The starting design was a nanobody of 123 residues, modelled with its binding loops against a mostly helical face of a bacterial DUF2007 domain-containing protein. Every structure and binding effect described here came from computation, with nothing measured in the lab.

Target sequence: MAELVRTNDPVAISVVEGLLTSAEIPYEVADRNMSVLDGLIEVIKVRILVPDERAADARELMAEAELGDWLSG

Starting nanobody: EVQLVESGGGLVKPGGSLRLSCAASGFISSFKNLAWFRQAPGKEREFVSAILRSGITVYARSVKGRFTISRDNAKNSLYLQMNSLRAEDTAVYYCAASNTALKYFVYGGADYWGQGTLVTVSS

Structure prediction before any mutation:
């Protein structure tokens, strides 16, 4: 699995999920329900993961939608 | 210049359905992005759904699987089919159009807005 996007913004998560679903690209959302673990630990961000063999297609889809700024790395 | 006018709002019981329409005075095919937003009393306006010129559709997680966005370029109209309505769907629904990038549009960076149509979901 490759990381496509890392964010806690619920709007961004919904948009990326919608794009991947529309293009029939399977994905997983990691750490969706993580909260602050304690007052000394940074908030863990949600990660959207795609199969390694679909990562190039997913990145191209994001670029075509002008969402390249949201991509990890 | 484009004007957007929403219709189809009303009172409906939980579990019911409504179909919202948005009529445009200009060609909706000329816009990169078309969307529905909503604003519940005392809350900020929030993204509901968008449809891109390419036909890609996007939904907020709270409405995914219940709402369907569509457009009809020949009738110059945008639609939102709302099924399985819940009390939390109560809001004024706004039609929006933009040539700005999707990343700005989904936060309300739209070029044109309608006046809104009220949807009330109540028993």
């Amino acid at each position: 699995m490759a990381e496509l996007v890392r964010t806690n913004d619920p709007v961004a998560i919904s948009v990326v999920e919608g794009l991947l679903t529309s293009a029939e690209i399977p994905y997983e959302v990691a750490d969706r329900n993580m909260s602050v673990l304690d007052g000394l630990i940074e908030v863990i961000k949600v990660r959207i993961l795609v199969p390694d063999e679909r990562a190039a297609d997913a990145r191209e889809l994001m670029a075509e939608a002008e969402l390249g700024d949201w991509l990890s790395g | 210049e484009v004007q957007l006018v929403e219709s189809g709002g009303g009172l409906v019981k939980p579990g019911g359905s409504l179909r919202l329409s948005c009529a445009a005075s200009g060609f909706i095919s000329s816009f990169k992005n078309l969307a529905w937003f909503r604003q519940a009393p005392g809350k900020e306006r929030e993204f509901v759904s968008a449809i891109l010129r390419s036909g890609i559709t996007v939904y907020a997680r709270s409405v995914k699987g219940r709402f369907t966005i569509s457009r009809d370029n020949a009738k110059n109209s945008l639609y939102l089919q709302m099924n399985s309505l819940r009390a939390e769907d109560t809001a004024v629904y706004y039609c929006a159009a933009s040539n700005t990038a999707l990343k700005y549009f989904v936060y309300g960076g739209a070029d044109y807005w309608g006046q809104g149509t009220l949807v009330t979901v109540s028993s």

Residues are numbered sequentially along each chain, without an antibody numbering scheme. The nanobody's CDR3 supplied much of the interface. Its A101 and L102 rested against target E66 and L67, respectively, while K103 lay along target L67 and W70 and formed a salt bridge with D69. Further along the loop, V106 covered target V11 and V15, and Y107 touched target V11 and D9, hydrogen bonding to the latter.

From CDR2, I56 met target L19 and V58 met target V15. K32 in CDR1 formed a salt bridge with target E66. In the framework, R61 made a backbone hydrogen bond with target S14 and sat against target R32, although both arginines carry a positive charge. Each candidate was made from, and compared with, the best design up to that point, called the parent.

Binding after Y107→F, in CDR3, was predicted to be weaker. Phenylalanine keeps the ring that lay against target D9 and V11 but lacks the hydroxyl, the likely donor in the hydrogen bond to D9. The candidate could not be placed reliably on the target, so the importance of that bond is an inference.

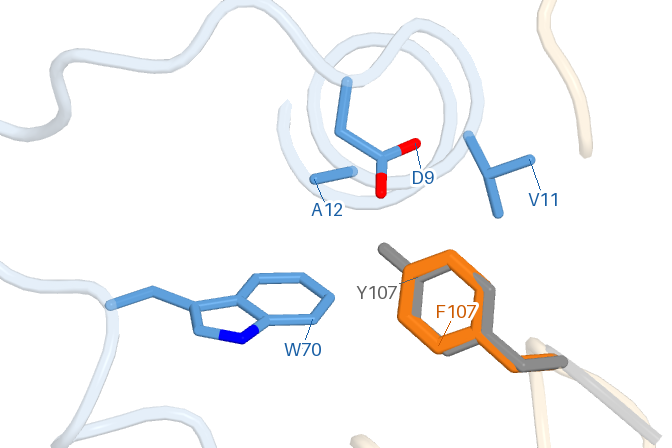
Y107→F, with the old side chain in gray, the new one in orange, and target D9, V11, A12 and W70 in blue. Only one of the repeated predictions is pictured each time, with dashes for its possible hydrogen bonds; the discussion ignores those that don't recur across predictions.

When L102→K was introduced in CDR3, the modelled complex was weaker. Leucine had made a hydrophobic contact with target L67, and the lysine version gave no dependable pose. A charged group is costly to bury, which may have made it a poor match for this greasy spot.

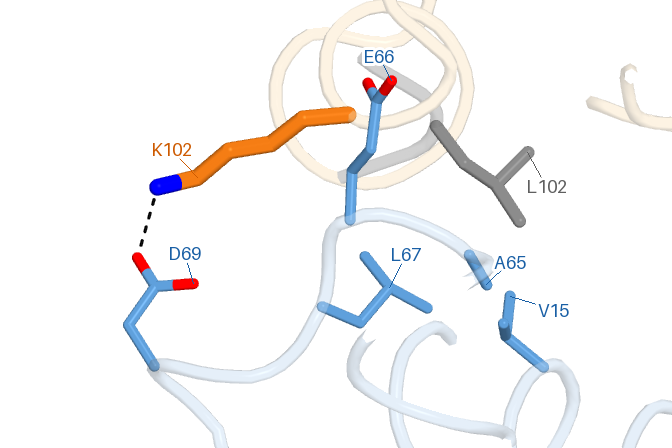
L102→K with target V15, A65, E66, L67 and D69.

Under V106→Y, the predicted affinity moved downward. This CDR3 valine had fitted against target V11 and V15, one helical turn apart. A tyrosine ring plausibly needed more room than that surface offered, though the new binding geometry was too uncertain to confirm a clash.

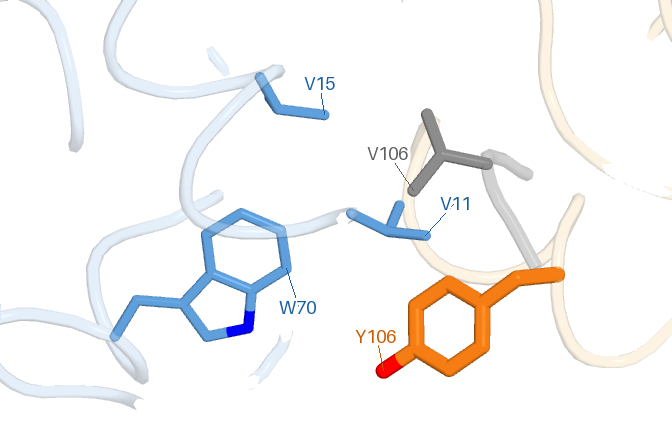
V106→Y, with the candidate laid onto the parent's pose beside target V11, V15 and W70.

Computed binding after L102→Y was weaker. Where leucine had touched target L67, tyrosine left the nanobody without a trustworthy placement. Taken with the lysine result, this suggested that the site preferred a moderately sized, fully nonpolar side chain to a longer one with a polar tip.

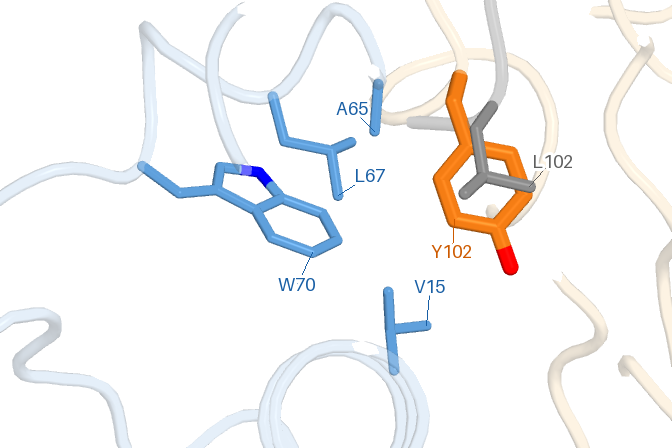
L102→Y among target V15, A65, L67 and W70.

With I56→P in CDR2, the complex was predicted to be tighter. Proline kept isoleucine's contact with target L19 and also reached S22, while binder R61 lost its backbone hydrogen bond with target S14. Proline's compact ring restricts the backbone, and it may have held the loop in a shape suited to the helix. This candidate became the parent.

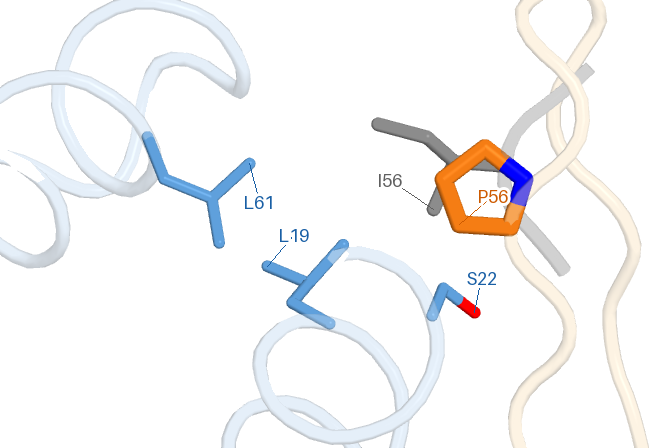
I56→P beside target L19, S22 and L61.

Under S98→G, the computed affinity rose sharply. Neither serine nor glycine at this position near the base of CDR3 made a lasting contact with the target, but framework F47 now settled against target V11. Glycine allows backbone angles that other residues resist, so it may have let the loop and framework seat better, although the contacts alone did not establish that. The mutation was carried forward alongside P56.

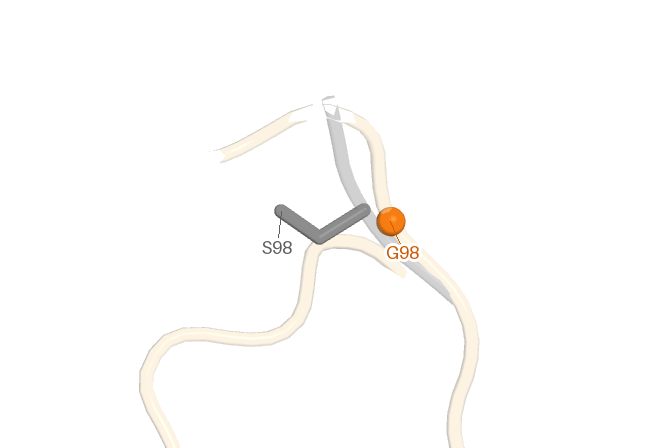
S98→G, with no target residue near enough to draw.

Binding after P56→L was predicted to be much weaker. Leucine still touched target L19 but traded S22 for L61, and the change spread across the interface. Binder T57 gained hydrogen bonds with target S22, and binder R61 regained its backbone bond with S14. Meanwhile, binder F47, V58 and L102 lost their respective contacts with target V11, S14 and V15. The longer side chain seemed to shift the nanobody, at a cost in packing that the new hydrogen bonds did not repay.

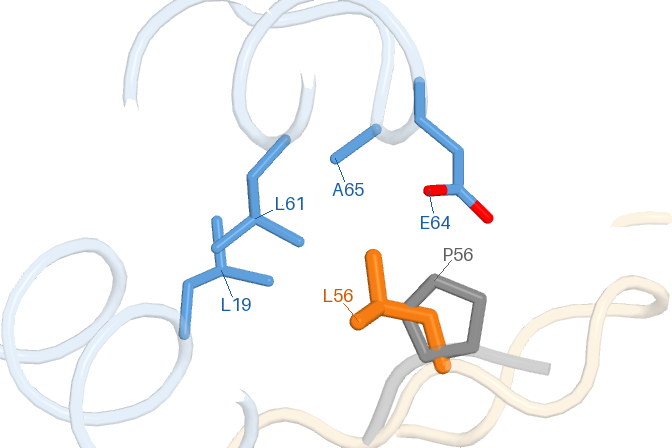
P56→L, with the parent laid onto the new pose beside target L19, L61, E64 and A65.

When P56→I restored the original residue, the modelled complex was far weaker. Isoleucine touched target L19 and S22 just as proline had, so the contacts did not explain the gap. With both leucine and isoleucine falling short, proline's shape or backbone restraint looked more important than hydrophobic bulk.

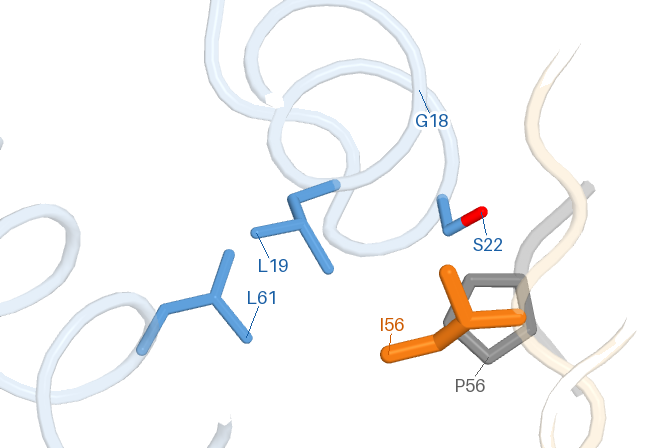
P56→I with target G18, L19, S22 and L61.

Under K32→R in CDR1, the predicted affinity hardly moved. Arginine formed a salt bridge with target E66, as lysine had, suggesting that either positive side chain could serve. The parent kept its lysine.

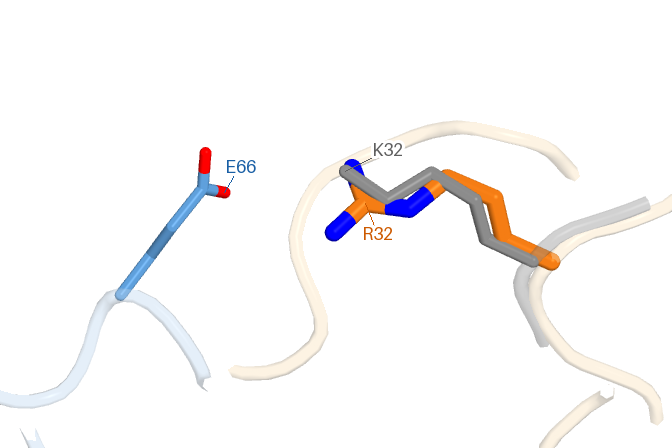
Binder K32→R next to target E66.

Binding after K103→V in CDR3 was computed to be much weaker. Lysine had done two jobs, laying its carbon chain against target L67 and W70 and pairing its charged tip with D69. Short, neutral valine probably could do neither well, though the candidate yielded no pose firm enough to inspect.

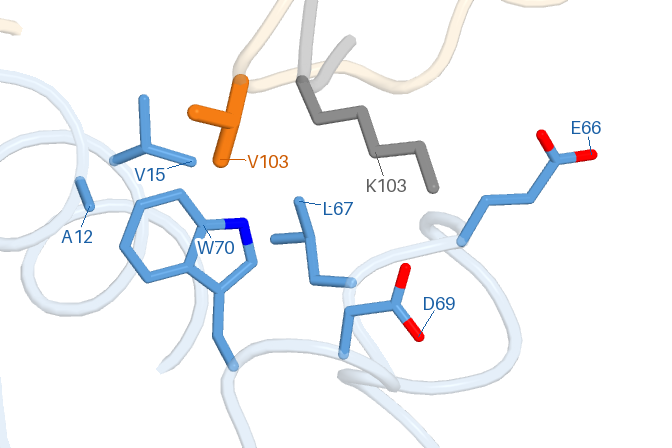
K103→V with target residues including L67, D69 and W70.

When G109→D was introduced in CDR3, the predicted strength of the complex was about the same. Neither residue engaged the target consistently, so the added negative charge had no evident partner there. The mutation was not kept.

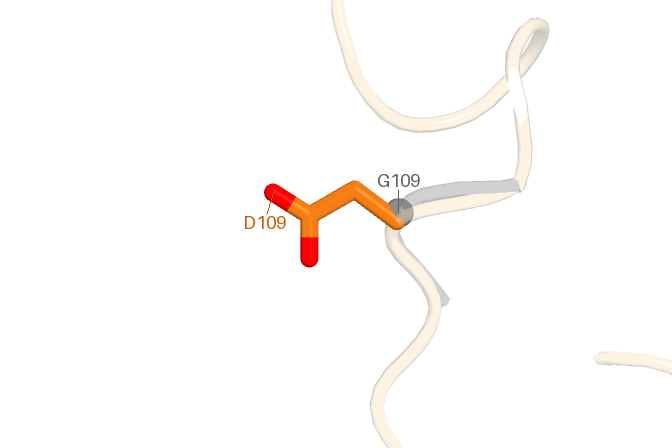
G109→D, with no target residue within drawing range.

Under Y107→V, the modelled affinity fell steeply. Valine removed both the ring that had rested on target D9 and V11 and the hydroxyl available to bond with D9, and the pose became uncertain. Phenylalanine had also lost ground here, in an earlier parent, so the site appeared to favor tyrosine's combination of reach and hydrogen bonding.

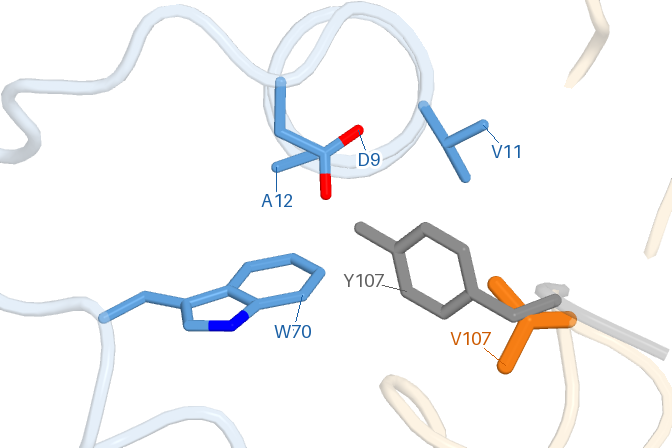
Y107→V beside target D9, V11, A12 and W70.

Predicted binding after Y59→I in CDR2 was weaker. The backbone hydrogen bond between this residue and target S14 survived, leaving no lost contact to account for the result. One possibility is that the tyrosine ring supported the nanobody's own local structure.

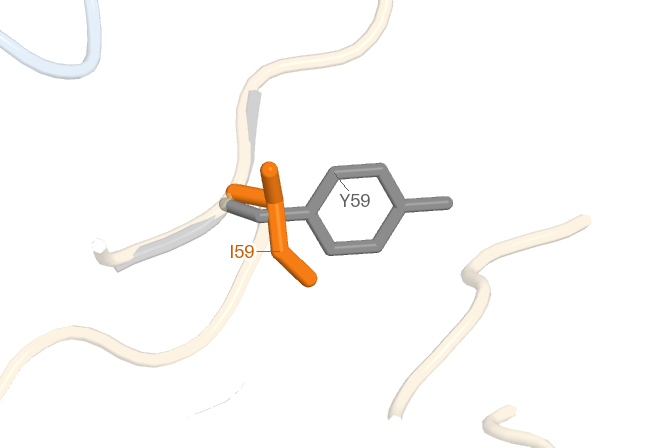
Y59→I, with no target residue close enough to show.

With Y59→Q, the computed complex was also weaker. Glutamine only grazed target S14, without the backbone hydrogen bond. Binder V58 shifted from target S14 to G18, and binder F47 left target V11. A new backbone hydrogen bond between binder T57 and target S22 and a salt bridge between binder R61 and target E17 apparently did not compensate. Both replacements were consistent with a structural role for Y59.

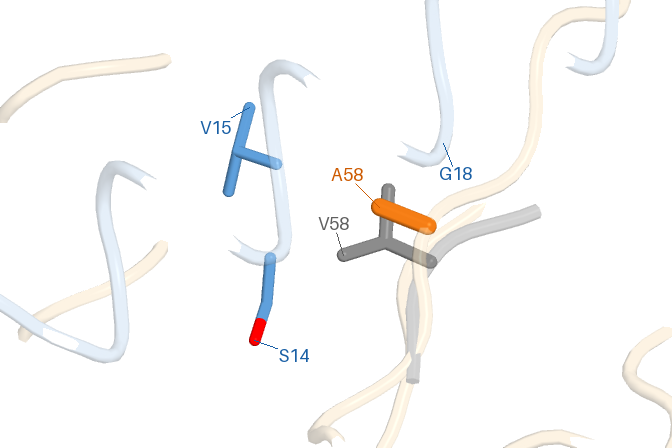
Y59→Q, with no target residue near enough to appear.

Under V58→A in CDR2, the predicted affinity dropped a long way. Valine had covered target S14 and V15, whereas alanine reached only V15. Binder L102 picked up a contact with target L67, but trimming the side chain at 58 probably left a costly gap against the helix.

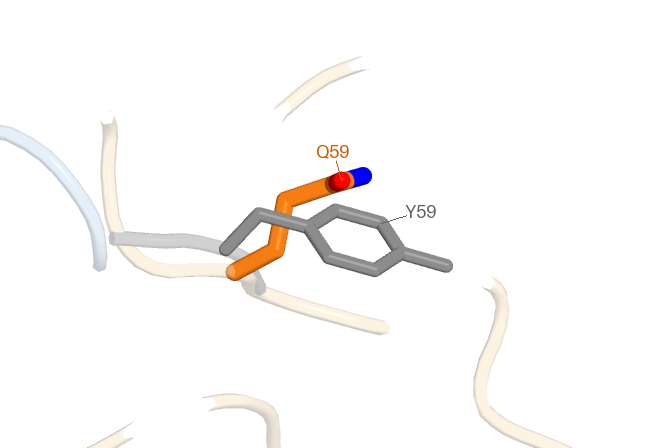
V58→A facing target S14, V15 and G18.

Binding after V58→I was predicted to be stronger. Isoleucine met the same target residues as valine, S14 and V15, with one extra carbon. Given the loss with alanine, the likely explanation was that it filled the available space more completely. This candidate became the parent, with I58 joining P56 and G98.

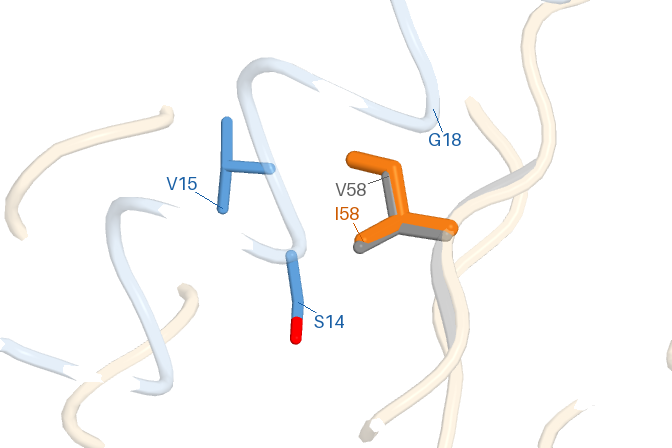
V58→I facing target S14, V15 and G18.

When K103→F was introduced, the modelled complex was weaker. Phenylalanine stayed against target W70 but gave up L67 and the salt bridge with D69, while binder L102 gained a contact with L67. As with valine, a purely hydrophobic side chain seemed unable to replace lysine's pairing of a long carbon chain with a positive charge.

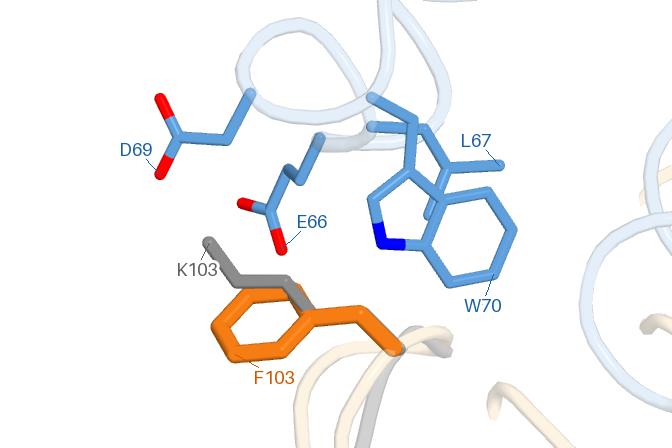
K103→F with target E66, L67, D69 and W70.

Under T57→E in CDR2, the computed affinity stayed roughly level. Threonine had only brushed target G18 and S22, and glutamate lightly touched G18 alone. There was apparently little interaction to lose, and the parent was retained.

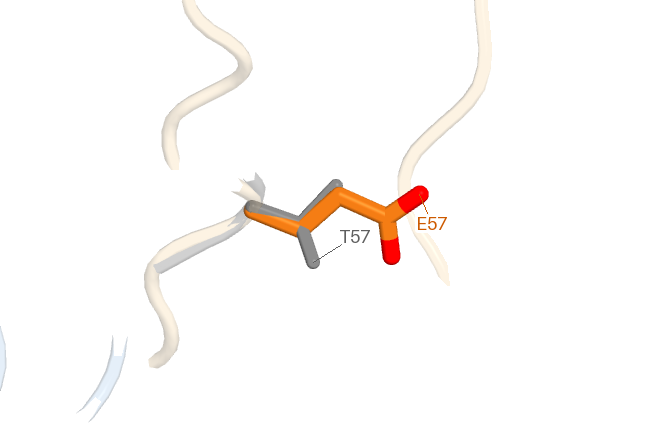
T57→E, with no target residue close enough to draw.

The best design overall combined I56→P, S98→G and V58→I. It was predicted to bind far better than the starting nanobody, and its interface was modelled with confidence.

Final nanobody: EVQLVESGGGLVKPGGSLRLSCAASGFISSFKNLAWFRQAPGKEREFVSAILRSGPTIYARSVKGRFTISRDNAKNSLYLQMNSLRAEDTAVYYCAAGNTALKYFVYGGADYWGQGTLVTVSS

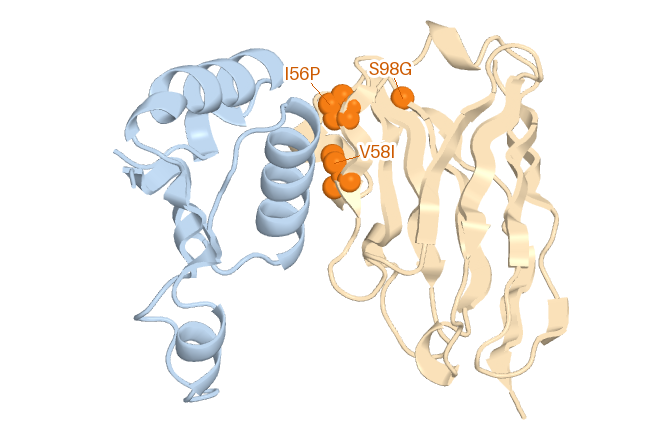
The whole final complex, with the target in pale blue, the binder in pale orange and the side chains that differ from the start as orange spheres.

For this target, the predictions favored closely fitted, largely nonpolar packing along the helix running from V11 to S22. In the final design, binder F47 met target V11, binder V106 spanned V11 and V15, and binder L102 touched V15. In CDR2, isoleucine was the best residue tried at 58, over target S14 and V15, and proline was the best at 56, over target L19 and S22. Two other preferences seemed to act through the binder's own shape: glycine at 98, and tyrosine at 59, whose backbone bonded with target S14.

Around that packing, the predictions favored partners for the target's acidic residues. These were tyrosine at binder 107 for D9, lysine at 103 for D69 and the neighboring L67 and W70, and either lysine or arginine at 32 for E66. Adding a negative charge at binder 57 or 109 made little difference.

The models argued against lysine or tyrosine at binder 102, a bulky ring at 106, a smaller side chain at 58, and replacing P56 or Y59. They also disfavored removing the charge at 103 or the hydroxyl at 107. Where candidates gained polar contacts but lost packing along the target helix, predicted binding was weaker.